# Side-chain substitutions in a minibinder against a LuxR-type helix-turn-helix protein

The site posed a problem of mixed chemistry: a binder had to cover exposed leucine, isoleucine and valine side chains while accommodating the charged and polar groups beside them. This largely helical surface belonged to an HTH LuxR-type domain-containing protein from Enterobacteriaceae. All structures and effects on binding described here were computed, not measured.

Target sequence: MTKAYNLNVLRNLFPELTKMQIEVSALYSLGCTYEVIADIHHISPNTVRSHLRESTKALNVDGHESLRAVFLLRTHIHILEKVTK

Starting binder sequence: MSEEEKALIKALLKSALATIKIVKKVLKKILKKGNEGKTELAREAIKRLDHYEKVVTELLKSDDPNKDEAIKLLKEVLEDMKEIVDEFINNQ

A model of the two together, with the target as the first chain:
């Protein structure tokens, strides 16, 4: 959906996460609802919730806001490094 | 600065602003619990984030932001937020 995310780059930035966890967390970090994410990936909203919950465990954070913060922070630090080289 | 660079810089500033607001929200939950000797450190972090939010917002209002100023600010903001996340939010 978003061209701003290159999956190969994201897999390197988030070795803790599976491919689906990365894709779900990326959309969630952009503000997409569970229902929108579910529609995009052709899964249920409950499955989206499970992916997010497992992502918080894998990243050692509590709650979806902390997940969003970590996801945004790692990606933006990477992008900034690329544009300043 | 090219139009592509300007668009990217503004996108990075908008993303930094969103991240600042999220990190502040998490820190305010920590303060609301009122536990531990870290409440003063969390208040200090929120003050820095409030400052960053103000400065980033001002740059976003500019029609033609200075590239070097924006990059310097982004580096400072993102690195400080990384330290805050490691201190208060990441469990390990």
């Amino acid at each position: 959906m978003t061209k701003a995310y290159n999956l190969n780059v994201l897999r390197n930035l988030f070795p803790e996460l599976t491919k689906m966890q990365i894709e779900v967390s990326a959309l969630y970090s952009l503000g997409c609802t569970y229902e929108v994410i579910a529609d995009i990936h052709h899964i249920s909203p409950n499955t989206v919730r499970s992916h997010l919950r497992e992502s918080t465990k894998a990243l050692n954070v509590d709650g979806h806001e902390s997940l969003r913060a970590v996801f945004l922070l790692r990606t933006h630090i990477h992008i900034l490094e690329k544009v300043t080289k | 600065m090219s139009e592509e660079e300007k668009a990217l810089i503004k996108a990075l500033l908008k993303s930094a602003l969103a991240t600042i607001k999220i990190v502040k929200k998490v820190l305010k939950k920590i303060l609301k619990k009122g536990n531990e000797g870290k409440t003063e450190l969390a208040r200090e972090a929120i003050k820095r984030l409030d400052h960053y939010e103000k400065v980033v917002t001002e740059l976003l209002k500019s029609d033609d932001p200075n590239k070097d100023e924006a990059i310097k600010l982004l580096k400072e903001v993102l690195e400080d937020m990384k330290e805050i996340v490691d201190e208060f939010i990441n469990n390990q």

The 92-residue minibinder faced the target with helices 1 and 3 and its C-terminal loop. Each round made substitutions in the baseline, the best binder up to that point.

## Round 1. Val26Ala and Gln92His

When Val26Ala and Gln92His were modeled, the complex was strongly destabilized. Val26 in helix 1 had rested against target Glu65, while terminal Gln92 only grazed target Asn60. The variant could not be placed reliably on the target, leaving the cause unresolved, and was discarded.

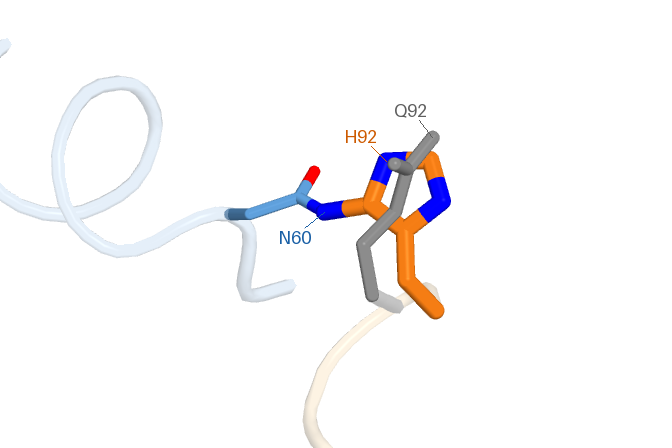
Gln92His near target Asn60, with the old side chain in gray, the new one in orange and target residues in blue. Dashes in these pictures mark polar contacts in a single prediction; the text goes by what most predictions agree on, which may be fewer bonds.

## Round 2. Leu12Ile and Val26His

The Leu12Ile/Val26His variant looked like a far worse binder than the baseline in the predictions. These helix 1 positions had contacted target Ile79 and Glu65, respectively. Branching near the backbone or a bulky polar ring may have fitted poorly, but no dependable bound structure emerged. Neither was kept.

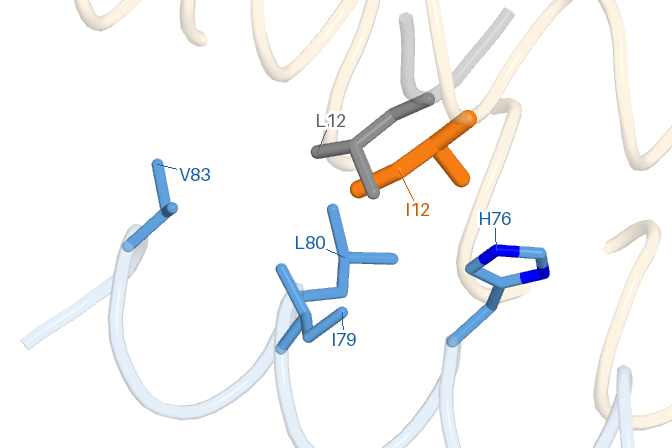
Leu12Ile with target His76, Ile79, Leu80 and Val83.

## Round 3. Leu78Ile and Asn91Asp

The predicted interaction of the Leu78Ile/Asn91Asp variant lost much strength against the baseline. Leu78 in helix 3 had nestled among target Leu73, His76, Ile77 and Leu80, and Asn91 in the loop had hydrogen-bonded to target Asn60 and Asp62. Aspartate might repel Asp62, although the variant's placement was too uncertain to tell. Both were dropped.

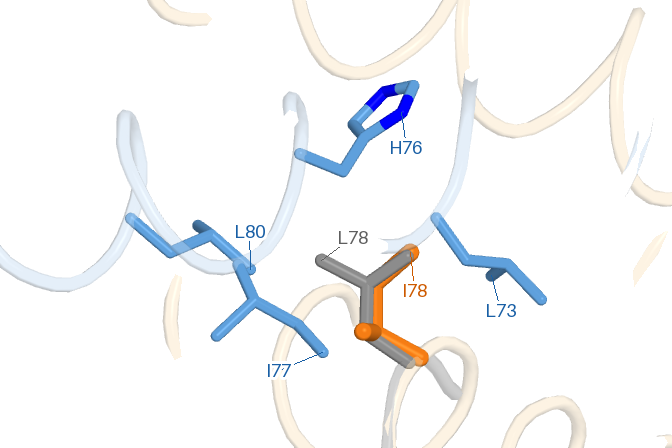
Leu78Ile among target Leu73, His76, Ile77 and Leu80.

## Round 4. Glu79Met and Asn90Tyr

For binding the target, Glu79Met with Asn90Tyr was predicted to make the binder far superior to the baseline. Met79 in helix 3 reached target Ile77, where glutamate had made no lasting contact. In the loop, Tyr90 gave up asparagine's hydrogen bond to the target Leu59 backbone, but lay against target Val61 and Val70 and hydrogen-bonded to Arg74. A ring with a polar tip plausibly suited this mixed patch. Both entered the baseline.

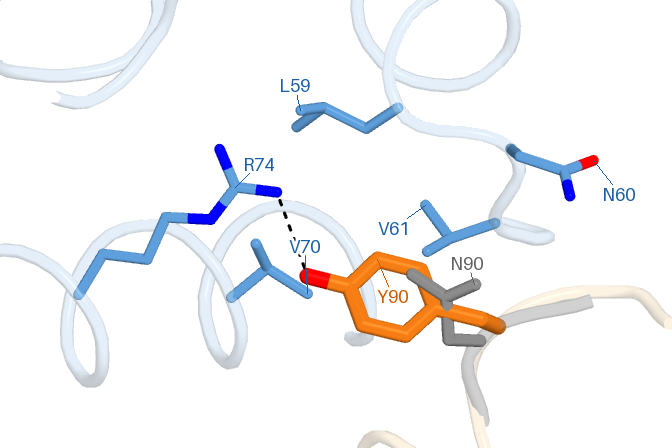
Asn90Tyr with target Leu59, Asn60, Val61, Val70 and Arg74.

## Round 5. Leu12Ile, Ser15Tyr and Val26Asn

Modeling Leu12Ile, Ser15Tyr and Val26Asn together greatly destabilized the complex. Ile12 still met target Ile79. Tyr15 lay against target Leu30 and His76 but lacked serine's hydrogen bond to the latter, and Asn26 exchanged packing on target Glu65 for a hydrogen bond to Ser66. The new contacts apparently did not compensate, and the baseline stood.

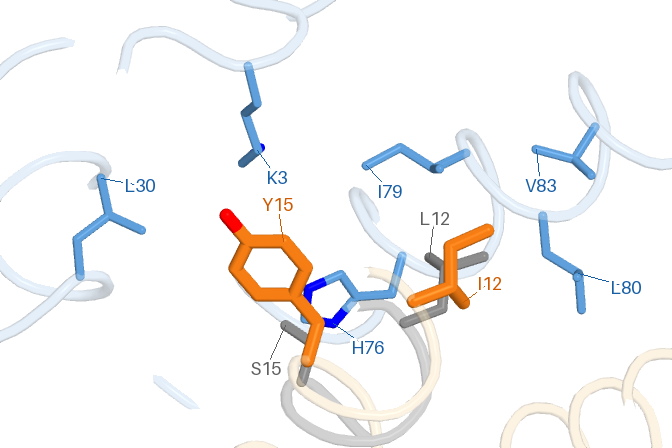
Ser15Tyr and Leu12Ile with target residues including Leu30, His76 and Ile79.

## Round 6. Leu12Ala, Lys75Met and Ile89Val

In the model, the Leu12Ala/Lys75Met/Ile89Val variant appeared a much poorer binder than the baseline. Ala12 no longer reached target Ile79. In helix 3, Met75 kept target Leu80 but lost Thr84, while Val89 touched target Val61 as well as Ser66. Lost packing offered a likely explanation, and none was retained.

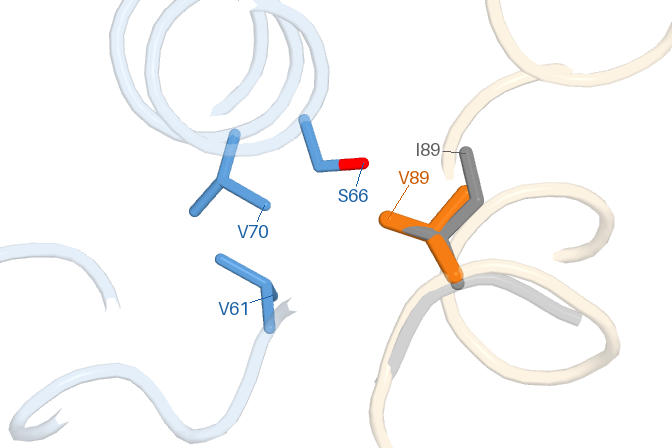
Ile89Val with target Val61, Ser66 and Val70.

## Round 7. Ser15Gln, Ala18Glu and Asn91Lys

With Ser15Gln, Ala18Glu and Asn91Lys, the computed interaction gained strength over the baseline. Lys91 preserved the backbone hydrogen bonds to target Asn60, added packing on Val61 and Asp62, and replaced the hydrogen bond to Asp62 with a salt bridge. In helix 1, Gln15 lost serine's hydrogen bond but rested on target Met1 and His76, and Glu18 brushed target Leu72. Charge pairing may have helped, though it was not isolated. All three were carried forward.

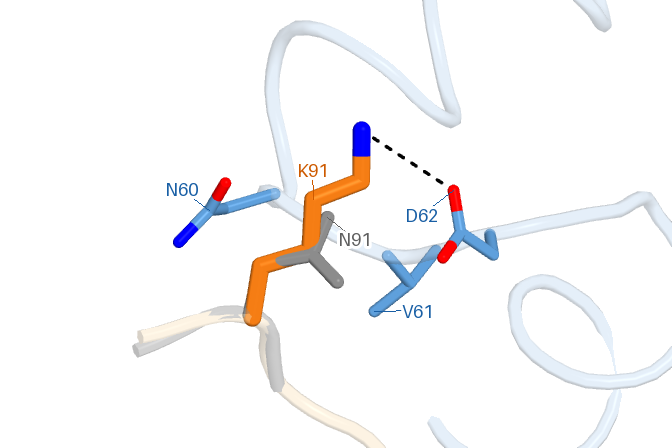
Asn91Lys beside target Asn60, Val61 and Asp62.

## Round 8. Lys72Arg and Met79Asp

Lys72Arg with Met79Asp left the binder on par with the baseline in expected affinity. Neither helix 3 position held a persistent target contact before or after, Met79 having lost its earlier one. This suggested that Tyr90 had mattered more in round 4. The baseline was unchanged.

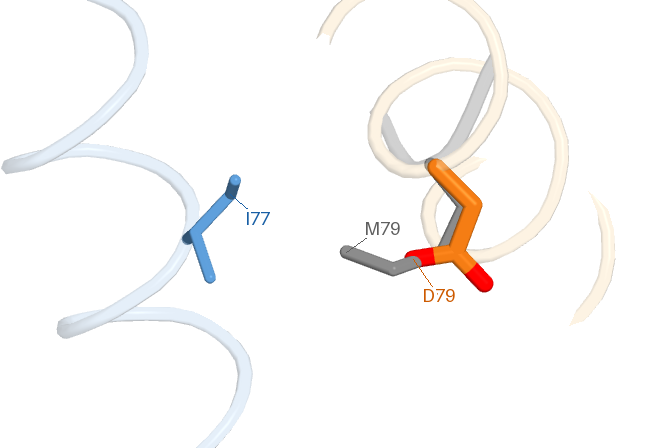
Met79Asp near target Ile77.

## Round 9. Thr19Tyr and Lys91Tyr

When Thr19Tyr and Lys91Tyr were modeled, the complex became much less stable. Thr19 in helix 1 had touched target Leu73; tyrosine also reached Ala69 and Leu72 and hydrogen-bonded to the Ala69 backbone, while binder Met81 lost Leu73. Tyr91 held target Asn60 but lost Val61 and the Asp62 salt bridge. Crowding at position 19 may have contributed. Both were discarded.

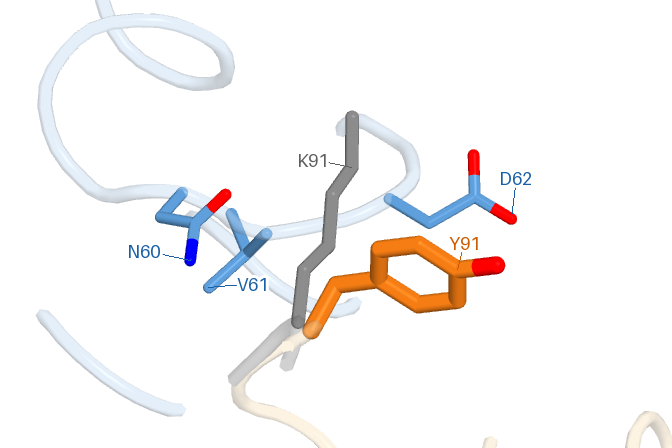
Lys91Tyr with target Asn60, Val61 and Asp62.

## Round 10. Leu78Met and Tyr90Leu

The Leu78Met/Tyr90Leu variant was predicted to be a worse binder than the baseline. Met78 kept all of leucine's partners, whereas Leu90 retained target Val70 but lost Val61 and the hydrogen bond to Arg74. The missing ring and hydroxyl seemed the likelier cause, and the baseline remained.

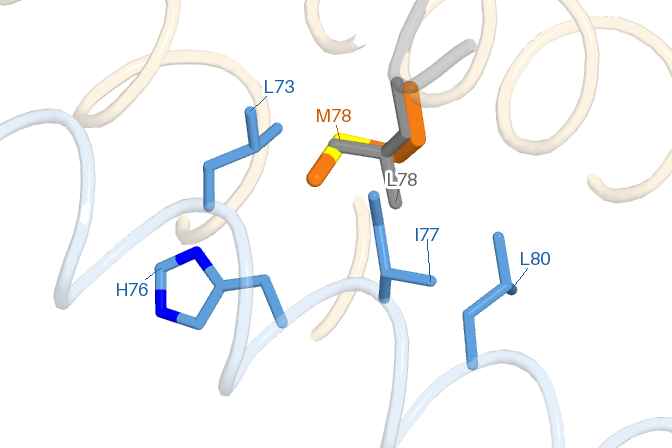
Leu78Met among target Leu73, His76, Ile77 and Leu80.

## Round 11. Leu12Phe, Leu74Arg and Met79Asn

The modeled interaction of the Leu12Phe/Leu74Arg/Met79Asn variant weakened sharply against the baseline. Phe12 lost a backbone hydrogen bond to target His76, Arg74 in helix 3 scarcely reached target Leu80, and Asn79 stayed unengaged. Neighboring contacts with target Ile77, Val83 and Thr84 also disappeared, suggesting that the nonpolar patch had loosened. None was kept.

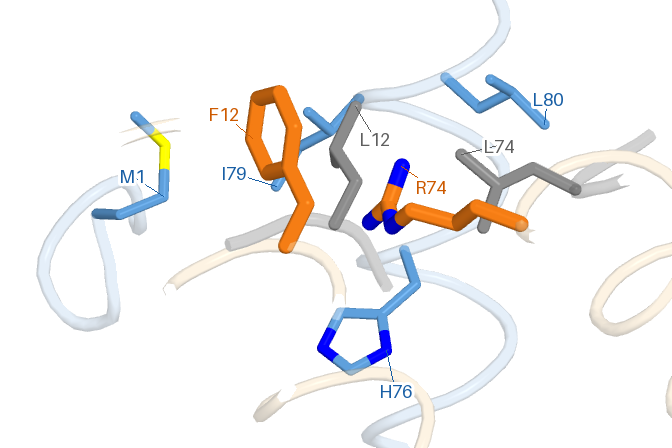
Leu12Phe and Leu74Arg with target Met1, His76, Ile79 and Leu80.

## Round 12. Leu74Phe and Lys91Arg

In predicted binding, Leu74Phe with Lys91Arg made the binder far inferior to the baseline. Phe74 still met target Leu80, and Arg91 reproduced lysine's contacts. Binder Ile71 lost target Thr84, while binder Gln15 gained a hydrogen bond to target His76. These modest changes did not explain so large a loss. The pair was dropped.

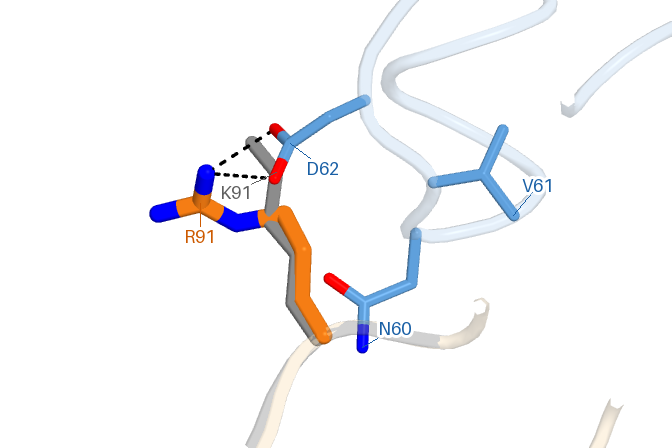
Lys91Arg beside target Asn60, Val61 and Asp62.

## Round 13. Leu8Tyr and Ile22Val

When Leu8Tyr and Ile22Val were modeled, the complex was essentially unaffected. In helix 1, Tyr8 still covered target Val83, and Val22 still met target Arg68 and Ala69. Both positions seemed to tolerate some change in size, but the baseline was retained.

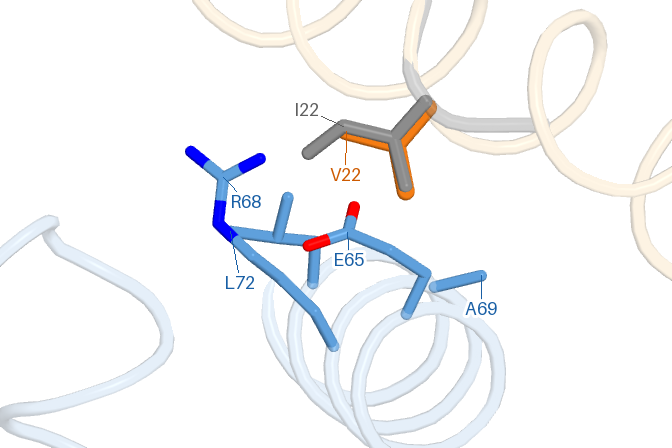
Ile22Val with target Glu65, Arg68, Ala69 and Leu72.

## Round 14. Leu8Pro and Leu78Trp

The Leu8Pro/Leu78Trp variant looked, by computation, like a far weaker binder than the baseline. Pro8 lost target Val83 and may have distorted helix 1. Trp78 kept target Leu73 and His76 but traded Ile77 and Leu80 for Leu72, as though too large for leucine's niche. Neither was adopted.

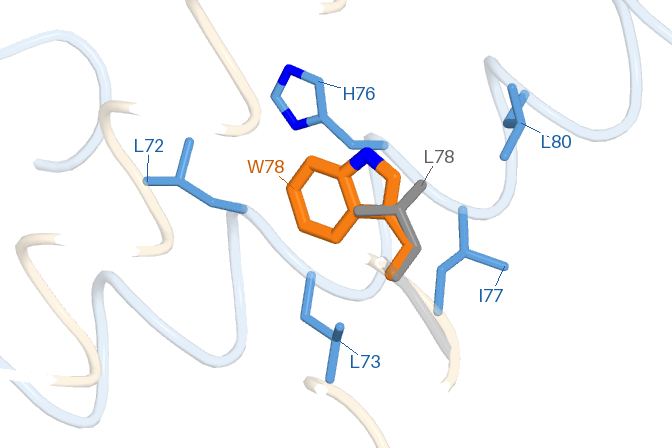
Leu78Trp with target Leu72, Leu73, His76, Ile77 and Leu80.

## Round 15. Gln15Gly and Lys25Arg

The interaction made by the Gln15Gly/Lys25Arg variant was predicted to gain strength over the baseline. Gly15 lost target Met1 and only skimmed His76, but binder Leu12 now packed against target His76 and Leu80, perhaps because helix 1 could settle closer. In the same helix, Arg25 turned lysine's packing on target Glu65 into a salt bridge, despite the like charge of target Arg68 nearby. Binder Glu18 also paired with Arg68. Both substitutions joined the baseline.

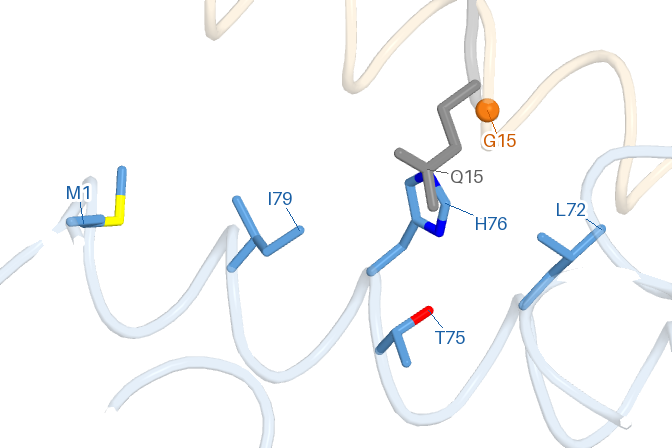
Gln15Gly with target residues including Met1, Leu72 and His76.

## Round 16. Ala16Thr and Ile71Ser

Ala16Thr with Ile71Ser gave an expected affinity comparable to that of the baseline. Thr16 in helix 1, like alanine, only grazed target His76. Ser71 in helix 3 largely gave up packing on target Thr84, and binder Lys75 lost target Leu80 and Thr84, so these edge contacts may have contributed little. The baseline stood.

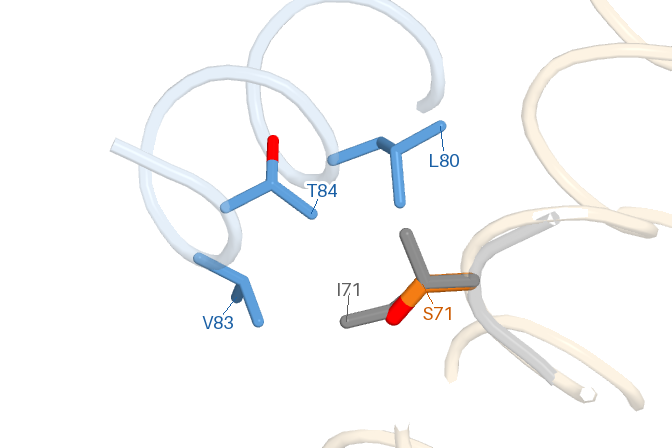
Ile71Ser with target Leu80, Val83 and Thr84.

## Round 17. Glu18Ile and Lys91Tyr

Modeling Glu18Ile and Lys91Tyr left the stability of the complex about the same. Ile18 forfeited the salt bridge to target Arg68. Tyr91 kept the loop contacts and hydrogen-bonded to target Asp62, which now paired with binder Lys33 and no longer had a bridge from Lys91 to lose. This tolerance cast suspicion on Tyr19 in round 9, although the baselines differed. Neither substitution was kept.

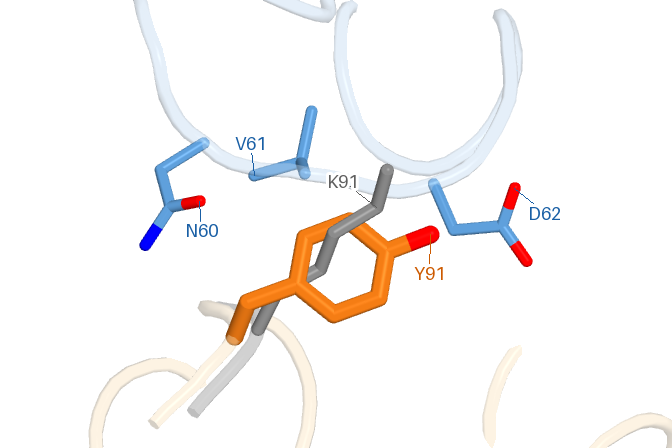
Lys91Tyr beside target Asn60, Val61 and Asp62.

## The resulting binder

The best design, from round 15, carried Ser15Gly, Ala18Glu, Lys25Arg, Glu79Met, Asn90Tyr and Asn91Lys. It had a confidently modeled interface and was predicted to bind far better than the starting design.

Final binder sequence: MSEEEKALIKALLKGALETIKIVKRVLKKILKKGNEGKTELAREAIKRLDHYEKVVTELLKSDDPNKDEAIKLLKEVLMDMKEIVDEFIYKQ

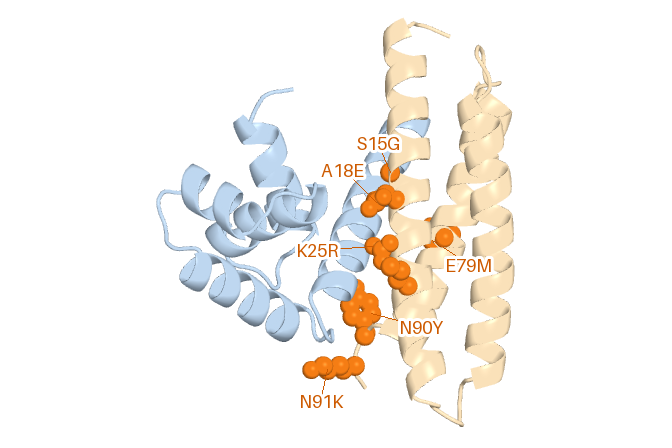
The final complex, with the target in pale blue, the binder in pale orange and side chains differing from the start as orange spheres.

## What the predictions favored

Because substitutions came in groups, these preferences remained inferences. The predictions favored leucines at binder positions 12, 74 and 78 against the target surface spanning Leu73 to Leu80, flanked by Met81 and Val85, with Val26 beside target Glu65. Every variant altering position 12, 26, 74 or 78 was predicted to bind worse.

In the binder loop, the models favored tyrosine at position 90, covering target Val61 and Val70 while hydrogen-bonding to Arg74. Position 91 held target Asn60 through its backbone, with lysine or, in one setting, tyrosine facing Asp62. Along helix 1, they favored glycine at 15 together with arginine at 25 opposite target Glu65. Binder positions 8, 16, 18, 22, 71, 72 and 79 appeared more permissive.

Features to avoid, judging from the variants with weaker predicted binding, included large rings at binder positions 12, 15, 19, 74 and 78, proline in helix 1, a charge against target Leu80 at position 74, and an acidic side chain facing target Asp62.